Biochemist: The target is 2-alkenal reductase from bacteria, possibly one domain of it, and the binder is a nanobody. Residues are counted straight along each chain, not by an antibody scheme.
Target sequence: MMPGVSIEDILRSAEDAVFLLRSGNGMGTGFVVSSDGHILTCRHVIHSETLEVVSSYGKIWQSPVLAQDPLYDLAMLKIDQLHAPCLTFADPMSIQTGQRVYALGHPLGLDFTVSQGIISNRNRLIQGASFIQTDVALNPGNSGGPILNEKGEVIGMANSMISIEHAQGLGFAIALRYIFAFASQLRIKLQRAREFTVAE
Starting nanobody, our first template: QVQLQESGGGLVQAGGSLRLSCAASAALSNFKAFGWYRQAPGKERAAAAAAEGDKTFIAADSVKGRFTISRDNAKNTVYLQMNSLKPEDTAVYYCAALSRSPGRRIYWGQGTQVTVSS

The predicted pose of the binder on its target:
């Protein structure tokens, strides 16, 4: 833990990187992943060719979709001159079951919301894809939002379409390796906890 | 149980073209989306191109303008046209299909090797 930095301060700073997305009848969350204005979200949030991107302080942009992967449910937006902080991704090797985590987003279209829980399983395989399992409460609208550790680093992206009917305490986030592969194919440089490595 | 079978890989010189085919054992209308993924030695499998309905998506900047995904519903086949091939395109290419809800499932082919010589 960094001296003099509380989790409340970390989450407050992260709020400015987390956006409400509106797309036709679709609604979800997105977050800034690069210094030049890339926003990551779930593909299933996208219901039209452009999205309304809403900051926590009420500023609104219209953004086309830069790229989509409908099989892993990923989408990327780009807003020039966004001037928002970007989130840092955790080292995947640091992700462990039992760690405290926080989901940030706009569930059900409500104002910015934080929920907390733990990593319940760091590598849950669902039909051939790896997910982080958590007991954080995730609702429609959380999809595309970051899941953060206590340092404010992204450990996964919430996907609230992956639910087990009648189950409680089962939330899922897409694992970082799929996000890294997606960004790498787009030549987007993500901010990572080990910033001194060569891009890749 | 759905099966996907890729074909059309092989050795090609830089600047050349290949067309990959992916034959599905079921009608293509049973699927929400299709994709072509590739895995180079030492790298993660990553999307090159994808399609959902009538829309196509490029998911790799390095292939923009060179790769085109298409399909033939009558033949239950999805294609990847690869033009202006480069040594960096050398990889195993996998066809993938996403089932419709409920019970989303990604089906994968066995892969076909594409090798681009300089």
């Amino acid at each position: 833990m960094m001296p003099g930095v509380s989790i409340e301060d970390i989450l407050r700073s992260a709020e400015d990187a987390v956006f409400l997305l509106r797309s036709g009848n679709g609604m979800g969350t997105g977050f800034v992943v690069s210094s030049d204005g890339h926003i990551l979200t779930c593909r299933h949030v996208i219901h039209s060719e452009t999205l309304e991107v809403v900051s926590s302080y009420g500023k609104i942009w219209q953004s086309p979709v830069l790229a989509q992967d409908p099989l892993y449910d990923l989408a990327m937006l780009k807003i020039d001159q966004l001037h928002a902080p970007c989130l840092t991704f955790a080292d995947p090797m640091s992700i462990q079951t039992g760690q405290r985590v926080y989901a940030l987003g706009h569930p059900l279209g409500l104002d910015f919301t934080v929920s907390q829980g733990i990593i319940s399983n760091r590598n849950r395989l669902i039909q051939g894809a790896s997910f982080i399992q958590t007991d954080v409460a995730l609702n429609p609208g959380n999809s595309g939002g970051p899941i953060l550790n206590e340092k404010g680093e992204v450990i996964g992206m919430a996907n609230s379409m992956i639910s087990i009917e009648h189950a409680q305490g089962l939330g899922f986030a897409i694992a970082l390796r799929y996000i890294f592969a997606f960004a790498s194919q787009l030549r987007i440089k993500l901010q990572r906890a080990r910033e001194f490595t060569v891009a890749e | 149980q759905v099966q996907l079978q890729e074909s059309g890989g092989g050795l090609v010189q830089a600047g050349g073209s290949l067309r990959l085919s992916c034959a599905a054992s079921a009608a293509l209308s049973n699927f929400k989306a299709f994709g072509w993924y590739r895995q180079a030695p030492g790298k993660e499998r990553a999307a090159a191109a994808a399609a959902e309905g009538d829309k196509t998506f490029i998911a790799a900047d390095s292939v923009k303008g060179r790769f085109t995904i298409s399909r033939d519903n009558a033949k239950n086949t999805v294609y990847l046209q690869m033009n202006s091939l480069k040594p960096e395109d050398t990889a195993v290419y996998y066809c993938a299909a996403l089932s419709r809800s409920p019970g989303r499932r990604i089906y994968w082919g066995q892969g076909t090797q594409v090798t681009v010589s300089s």
Where does the nanobody sit?

Structural biologist: On a patch built from a loop, a strand edge and a helix. Its Ala33, Ala50 and Glu52 lie against target Pro70, and Glu52 also forms a salt bridge with target Arg43. Phe57 rests on target Gln68. CDR3 residues Leu98 and Ile106 cover target Leu71, while the backbones of Arg104 and Arg105 hydrogen-bond to target Gln127. Framework residues Ala46, Ala60 and Asp61 meet the helix at target Gln185. Nothing here was tested at the bench: structures and binding effects alike are a model's predictions.

Biochemist: Take CDR3 first. What does Arg105→Glu do?

Structural biologist: Predicted affinity is essentially unchanged, so the template stays. Arg105 gives a backbone hydrogen bond to target Gln127; Glu105 only grazes that residue, while the backbone of neighboring Gly103 picks up a hydrogen bond to it. That exchange may be why the charge reversal costs so little.

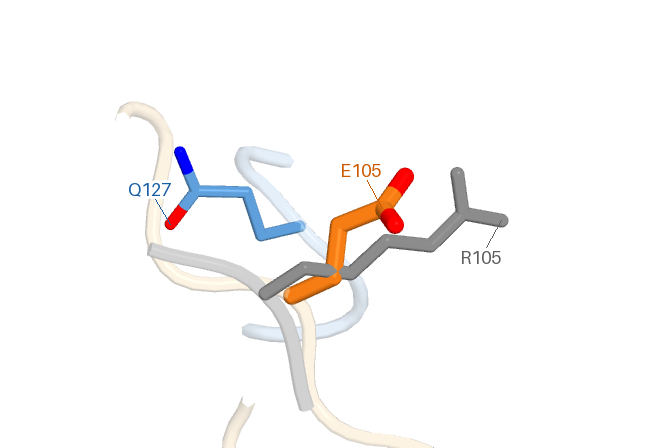
Arg105→Glu beside target Gln127, with the old side chain gray, the new one orange and the target blue. Only one of the repeated predictions is pictured each time, with dashes for its possible hydrogen bonds; only those that persist from model to model count as bonds in the text.

Biochemist: Next, a mutant spanning CDR2 and CDR3: Glu52→Trp/Lys55→Arg/Ala96→Phe/Leu98→Ile.

Structural biologist: It ranks far lower, and the template is kept. The model finds no reliable placement for this mutant, so there are no new contacts to read. In the template, Glu52 pairs with target Arg43 and Leu98 covers target Leu71; Lys55 and Ala96 make only marginal contacts. Trp cannot replace the negative charge facing Arg43, which may contribute, but four mutations arrive together and none can be singled out.

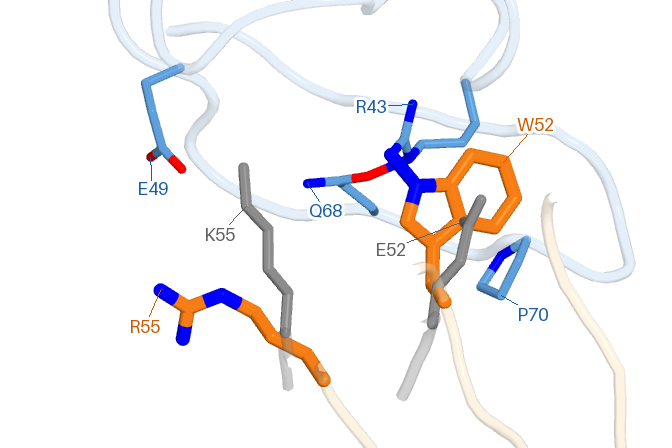
Glu52→Trp and Lys55→Arg, with target Arg43, Glu49, Gln68 and Pro70.

Biochemist: What about Phe57→Leu/Ile58→Met in CDR2 with Ala96→Pro/Pro102→Leu in CDR3?

Structural biologist: This combination is predicted to boost binding plainly, and it becomes the template. Leu57 keeps the contact with target Gln68, adds a backbone-to-backbone hydrogen bond there, and reaches target Pro70. Ile58 merely brushed target Ala67, whereas Met58 lies against target Phe182, Gln185 and Leu186. Pro96 now covers target Leu71. Residue 102 has no lasting target contact before or after. The added nonpolar contact probably helps, though the shares of the four mutations can't be separated.

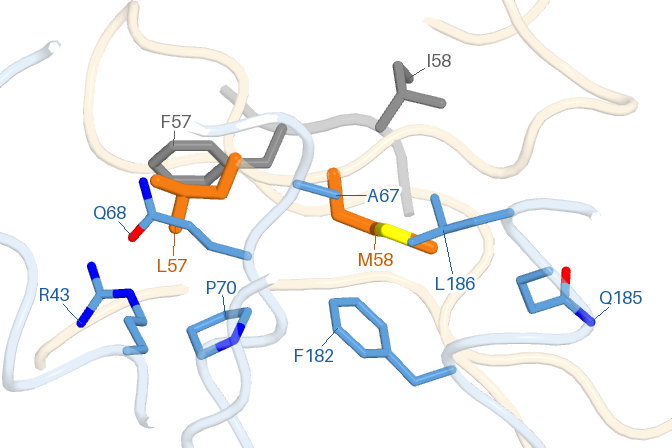
Phe57→Leu and Ile58→Met, with target Arg43, Ala67, Gln68, Pro70, Phe182, Gln185 and Leu186.

Biochemist: On that new template, try Glu52→Trp/Leu57→Met/Met58→Asp in CDR2 plus Arg104→Thr in CDR3.

Structural biologist: The calculation strongly disfavors it, and the template stands. Again the predicted placement is unreliable. At stake are the Glu52 salt bridge with target Arg43, Leu57's contacts with target Gln68 and Pro70, and Met58's nonpolar contacts on the helix. Arg104 touches target Gln127 and Ile162 only lightly. Asp58 would put a charge where Met58 meets Phe182 and Leu186, a plausible penalty, but the mutations are not tested separately.

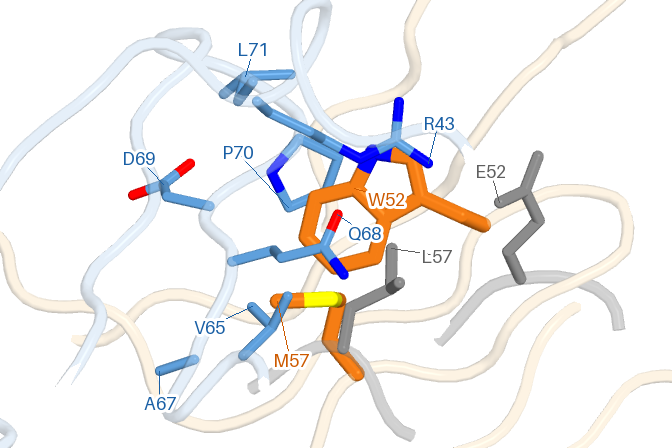
Glu52→Trp and Leu57→Met laid onto the template's pose, with target Arg43, Val65, Ala67, Gln68, Asp69, Pro70 and Leu71.

Biochemist: And Leu57→Gln in CDR2 with Arg104→Gly/Arg105→Asn/Ile106→Val in CDR3?

Structural biologist: Predicted affinity is far lower, so nothing is carried forward. No dependable pose emerges. Before mutation, Leu57 covers target Gln68 and Pro70, Ile106 covers target Leu71, and the two arginines make light contacts around target Gln127. Gln57 is polar where Leu57 packs against Pro70, which may hurt; the other three changes could matter as well.

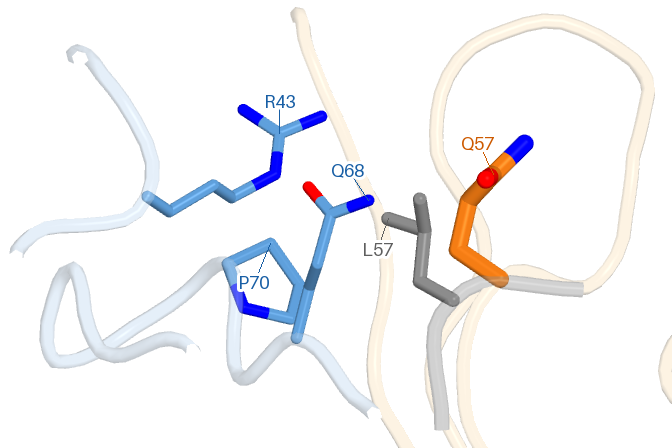
Leu57→Gln laid onto the template's pose, with target Arg43, Gln68 and Pro70.

Biochemist: A single mutation in CDR1, then: Asn30→Ser.

Structural biologist: It ranks level with the template, which is retained. Neither Asn30 nor Ser30 has a lasting target contact, so a small polar swap would be expected to matter little. Elsewhere, Glu52 gains contact with target Pro70 and Ala46 loses its contact with target Ala181, with no net effect on the prediction.

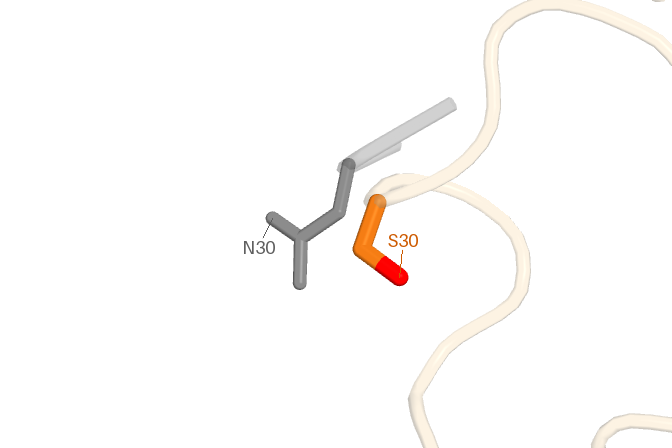
Asn30→Ser in CDR1, with no target residue close enough to be drawn.

Biochemist: Now Glu52→Ile/Leu57→Asn in CDR2 and Arg104→Met/Arg105→Lys in CDR3.

Structural biologist: Binding is predicted to diminish sharply, and the template remains. The mutant has no trustworthy modelled interface. Ile52 cannot form the salt bridge that Glu52 makes with target Arg43, and Asn57 is more polar than the Leu that sits on target Pro70. Either could contribute, but the CDR3 mutations come along too, so blame stays shared.

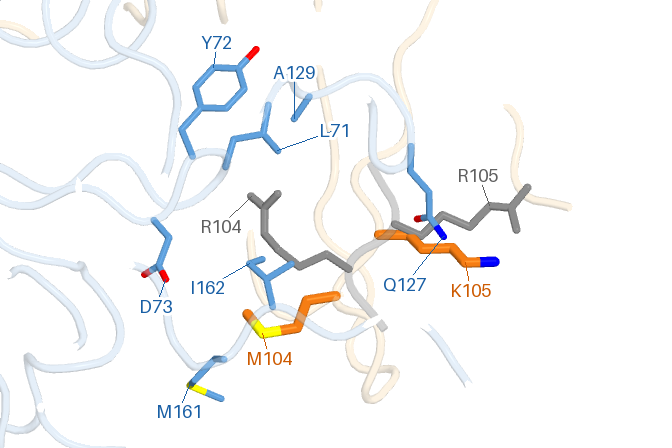
Arg104→Met and Arg105→Lys laid onto the template's pose, with target Leu71, Tyr72, Asp73, Gln127, Ala129, Met161 and Ile162.

Biochemist: What if only Ala97→Met changes, in CDR3?

Structural biologist: There is no meaningful shift in predicted affinity, and the template is unchanged. Ala97 just reaches target Leu71, and Met97 finds no steady partner. The larger nonpolar side chain apparently gains nothing because it has no target surface to cover.

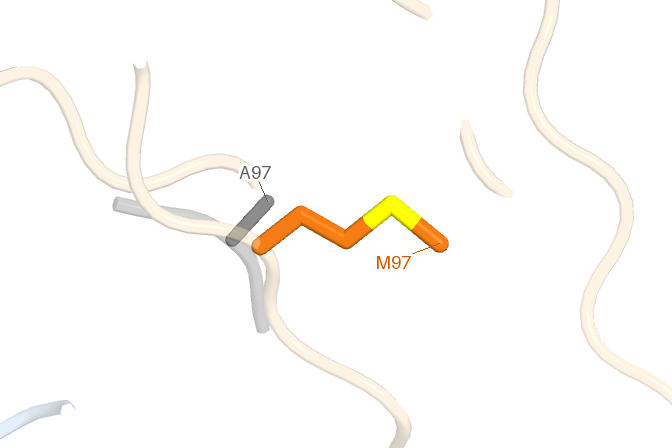
Ala97→Met in CDR3, with no target residue close enough to be drawn.

Biochemist: Consider Glu52→Arg/Lys55→Ser in CDR2 with Pro96→Val/Arg105→Ala in CDR3.

Structural biologist: This one falls far down the ranking, leaving the template in place. Its position on the target is not resolved with any certainty. Glu52 pairs with target Arg43, so Arg52 would set positive against positive, a likely source of trouble. Pro96 also covers target Leu71, while Lys55 and Arg105 touch the target lightly. The result still belongs to all four mutations.

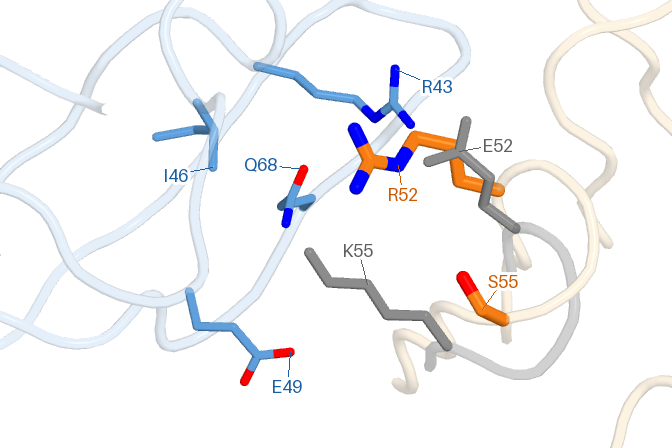
Glu52→Arg and Lys55→Ser laid onto the template's pose, with target Arg43, Ile46, Glu49 and Gln68.

Biochemist: Let's isolate position 57 in CDR2 with Leu57→Tyr.

Structural biologist: The calculation disfavors it heavily, and here a single mutation is responsible. The template keeps Leu57, which contacts target Gln68 and Pro70 and shares a backbone-to-backbone hydrogen bond with Gln68. With Tyr57 the model loses a reliable pose altogether. Tyr brings a polar hydroxyl to a spot where Leu packs, which may be unwelcome, but the contacts don't explain so large a drop.

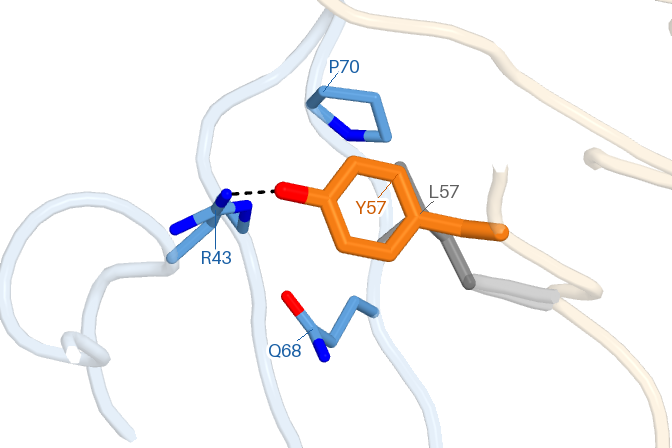
Leu57→Tyr, with target Arg43, Gln68 and Pro70.

Biochemist: And Leu57→Gly combined with Ala97→Thr/Leu98→Met/Arg104→Lys in CDR3?

Structural biologist: Far lower predicted affinity once more, so the template persists. No firm binding pose is predicted. Gly57 has no side chain to cover target Pro70 and Gln68 as Leu57 does, a probable loss. Leu98 lightly touches target Pro70 and Leu71, and its change, like those at 97 and 104, may also play a part.

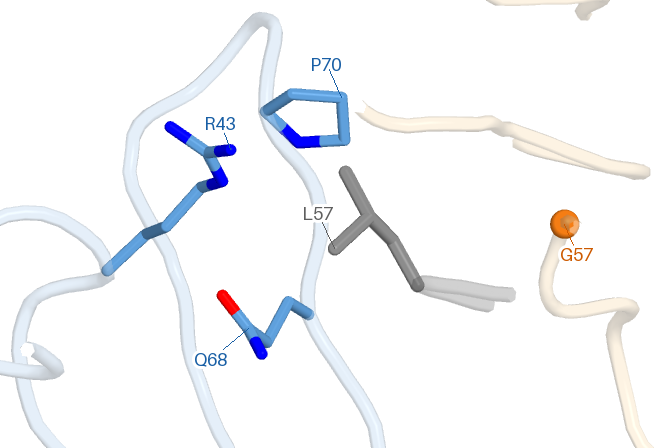
Leu57→Gly laid onto the template's pose, with target Arg43, Gln68 and Pro70.

Biochemist: Return to Arg105→Glu, this time on the current template.

Structural biologist: Now it ranks plainly higher and becomes the template. Arg105 had only grazed target Gln127; Glu105 rests firmly against it. Ala46 gives up its contact with target Ala181. The closer contact between two polar side chains may help, yet the same mutation was neutral on the starting nanobody, so its value seems to depend on the surrounding sequence.

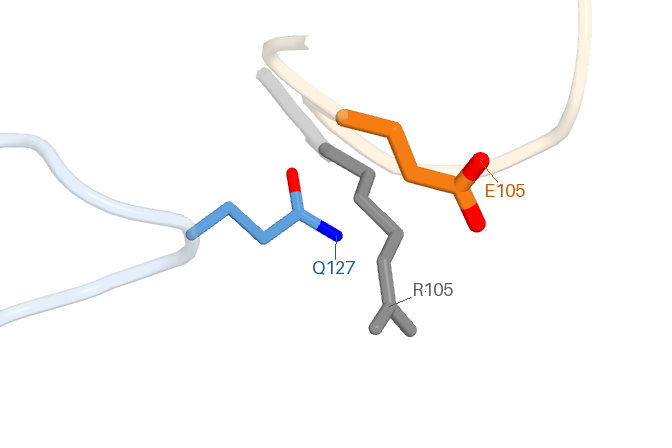
Arg105→Glu on the newer template, beside target Gln127.

Biochemist: How does Ile106→Leu in CDR3 fare?

Structural biologist: Much worse: binding is predicted to fall steeply, and Ile106 stays in the template. Leu106 still covers target Leu71 and even adds target Tyr72. However, framework Tyr37 loses its packing on target Asp69 and its side-chain hydrogen bond to the backbone of target Leu71, and Arg104 loses its backbone hydrogen bond to target Gln127. Ile and Leu are equally nonpolar, so side-chain shape is the likelier issue.

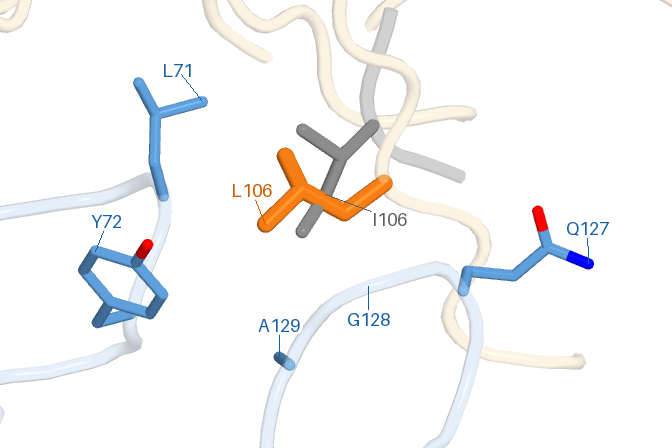
Ile106→Leu, with target Leu71, Tyr72, Gln127, Gly128 and Ala129.

Biochemist: Then Glu52→Gly/Leu57→Val in CDR2 with Pro96→Ile/Arg104→Tyr in CDR3.

Structural biologist: It ranks far below the template, which holds. The modelled pose is too uncertain to interpret. Gly52 has no charge to offer target Arg43, and Val57 is smaller than the Leu covering target Gln68 and Pro70. Those are possible causes. Pro96 covers target Leu71, and Arg104 hydrogen-bonds to target Leu71 and Gln127, so those changes can't be cleared from this mutant alone.

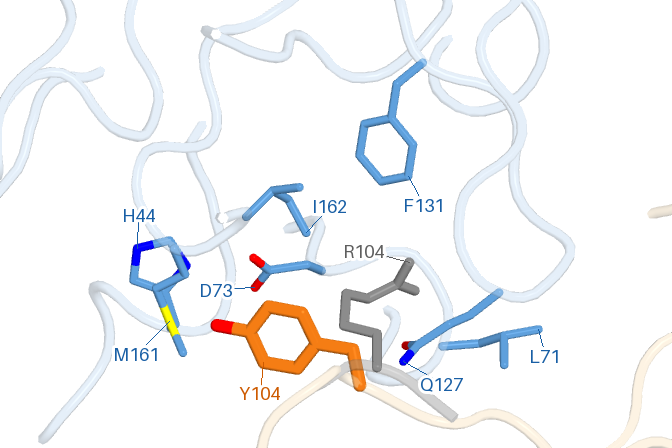
Arg104→Tyr laid onto the template's pose, with target His44, Leu71, Asp73, Gln127, Phe131, Met161 and Ile162.

Biochemist: And Arg104→Tyr on its own?

Structural biologist: Alone, it is favored by a clear margin and is carried forward. Arg104's side chain had hydrogen-bonded to the backbone of target Leu71, and that bond is gone. The backbone hydrogen bond to target Gln127 survives, and Tyr104 now lies against target Ile162. Aromatic contact with a nonpolar residue plausibly outweighs the lost bond. It also suggests that the preceding mutant's trouble came from its other mutations, or from the combination.

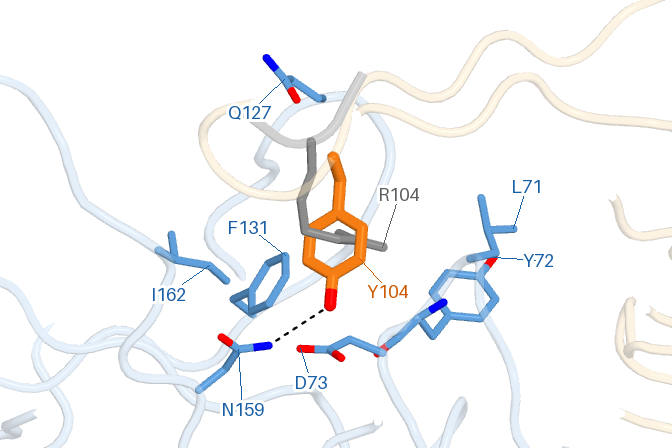
Arg104→Tyr as a single mutation, with target Leu71, Tyr72, Asp73, Gln127, Phe131, Asn159 and Ile162.

Biochemist: Which design ends up on top, then?

Structural biologist: That last mutant. It carries Phe57→Leu/Ile58→Met/Ala96→Pro/Pro102→Leu/Arg104→Tyr/Arg105→Glu, and its predicted affinity is far higher than the starting nanobody's.
Final nanobody: QVQLQESGGGLVQAGGSLRLSCAASAALSNFKAFGWYRQAPGKERAAAAAAEGDKTLMAADSVKGRFTISRDNAKNTVYLQMNSLKPEDTAVYYCPALSRSLGYEIYWGQGTQVTVSS

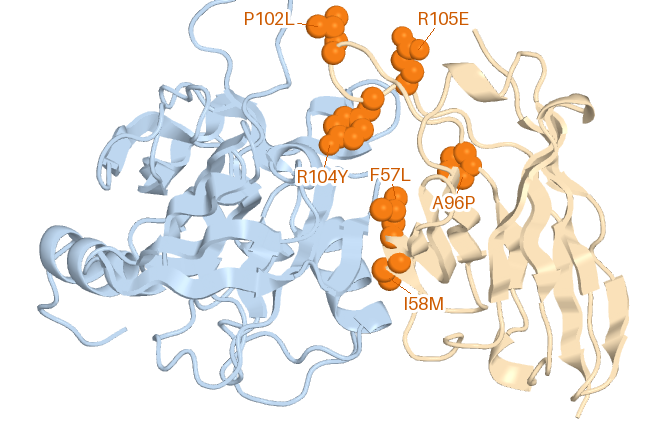
The whole final complex, target pale blue and nanobody pale orange, with side chains that differ from the start as orange spheres.

Biochemist: So what does this target want from a binder?

Structural biologist: The predictions favor a nonpolar CDR2 edge. Leu57 suits target Gln68 and Pro70; Tyr57 alone is heavily disfavored, and Met, Gln, Asn, Gly and Val appear only in failing combinations. Met58 matches the helix at target Phe182, Gln185 and Leu186, and a charge there looks risky.

Keep Glu52 opposite target Arg43. Every mutant that replaces it ranks far lower, though always with other mutations present.

In CDR3, keep Ile106 on target Leu71, since even Leu is poorly tolerated. Pro96 and Leu98 cover the same area, but their individual worth is untested. Tyr104 fits beside target Ile162, and Glu105 suits target Gln127 in the improved background. Positions 30 and 97 offer little leverage. Above all, avoid changing several contact residues at once: it risks the whole predicted pose and hides which mutation did the damage.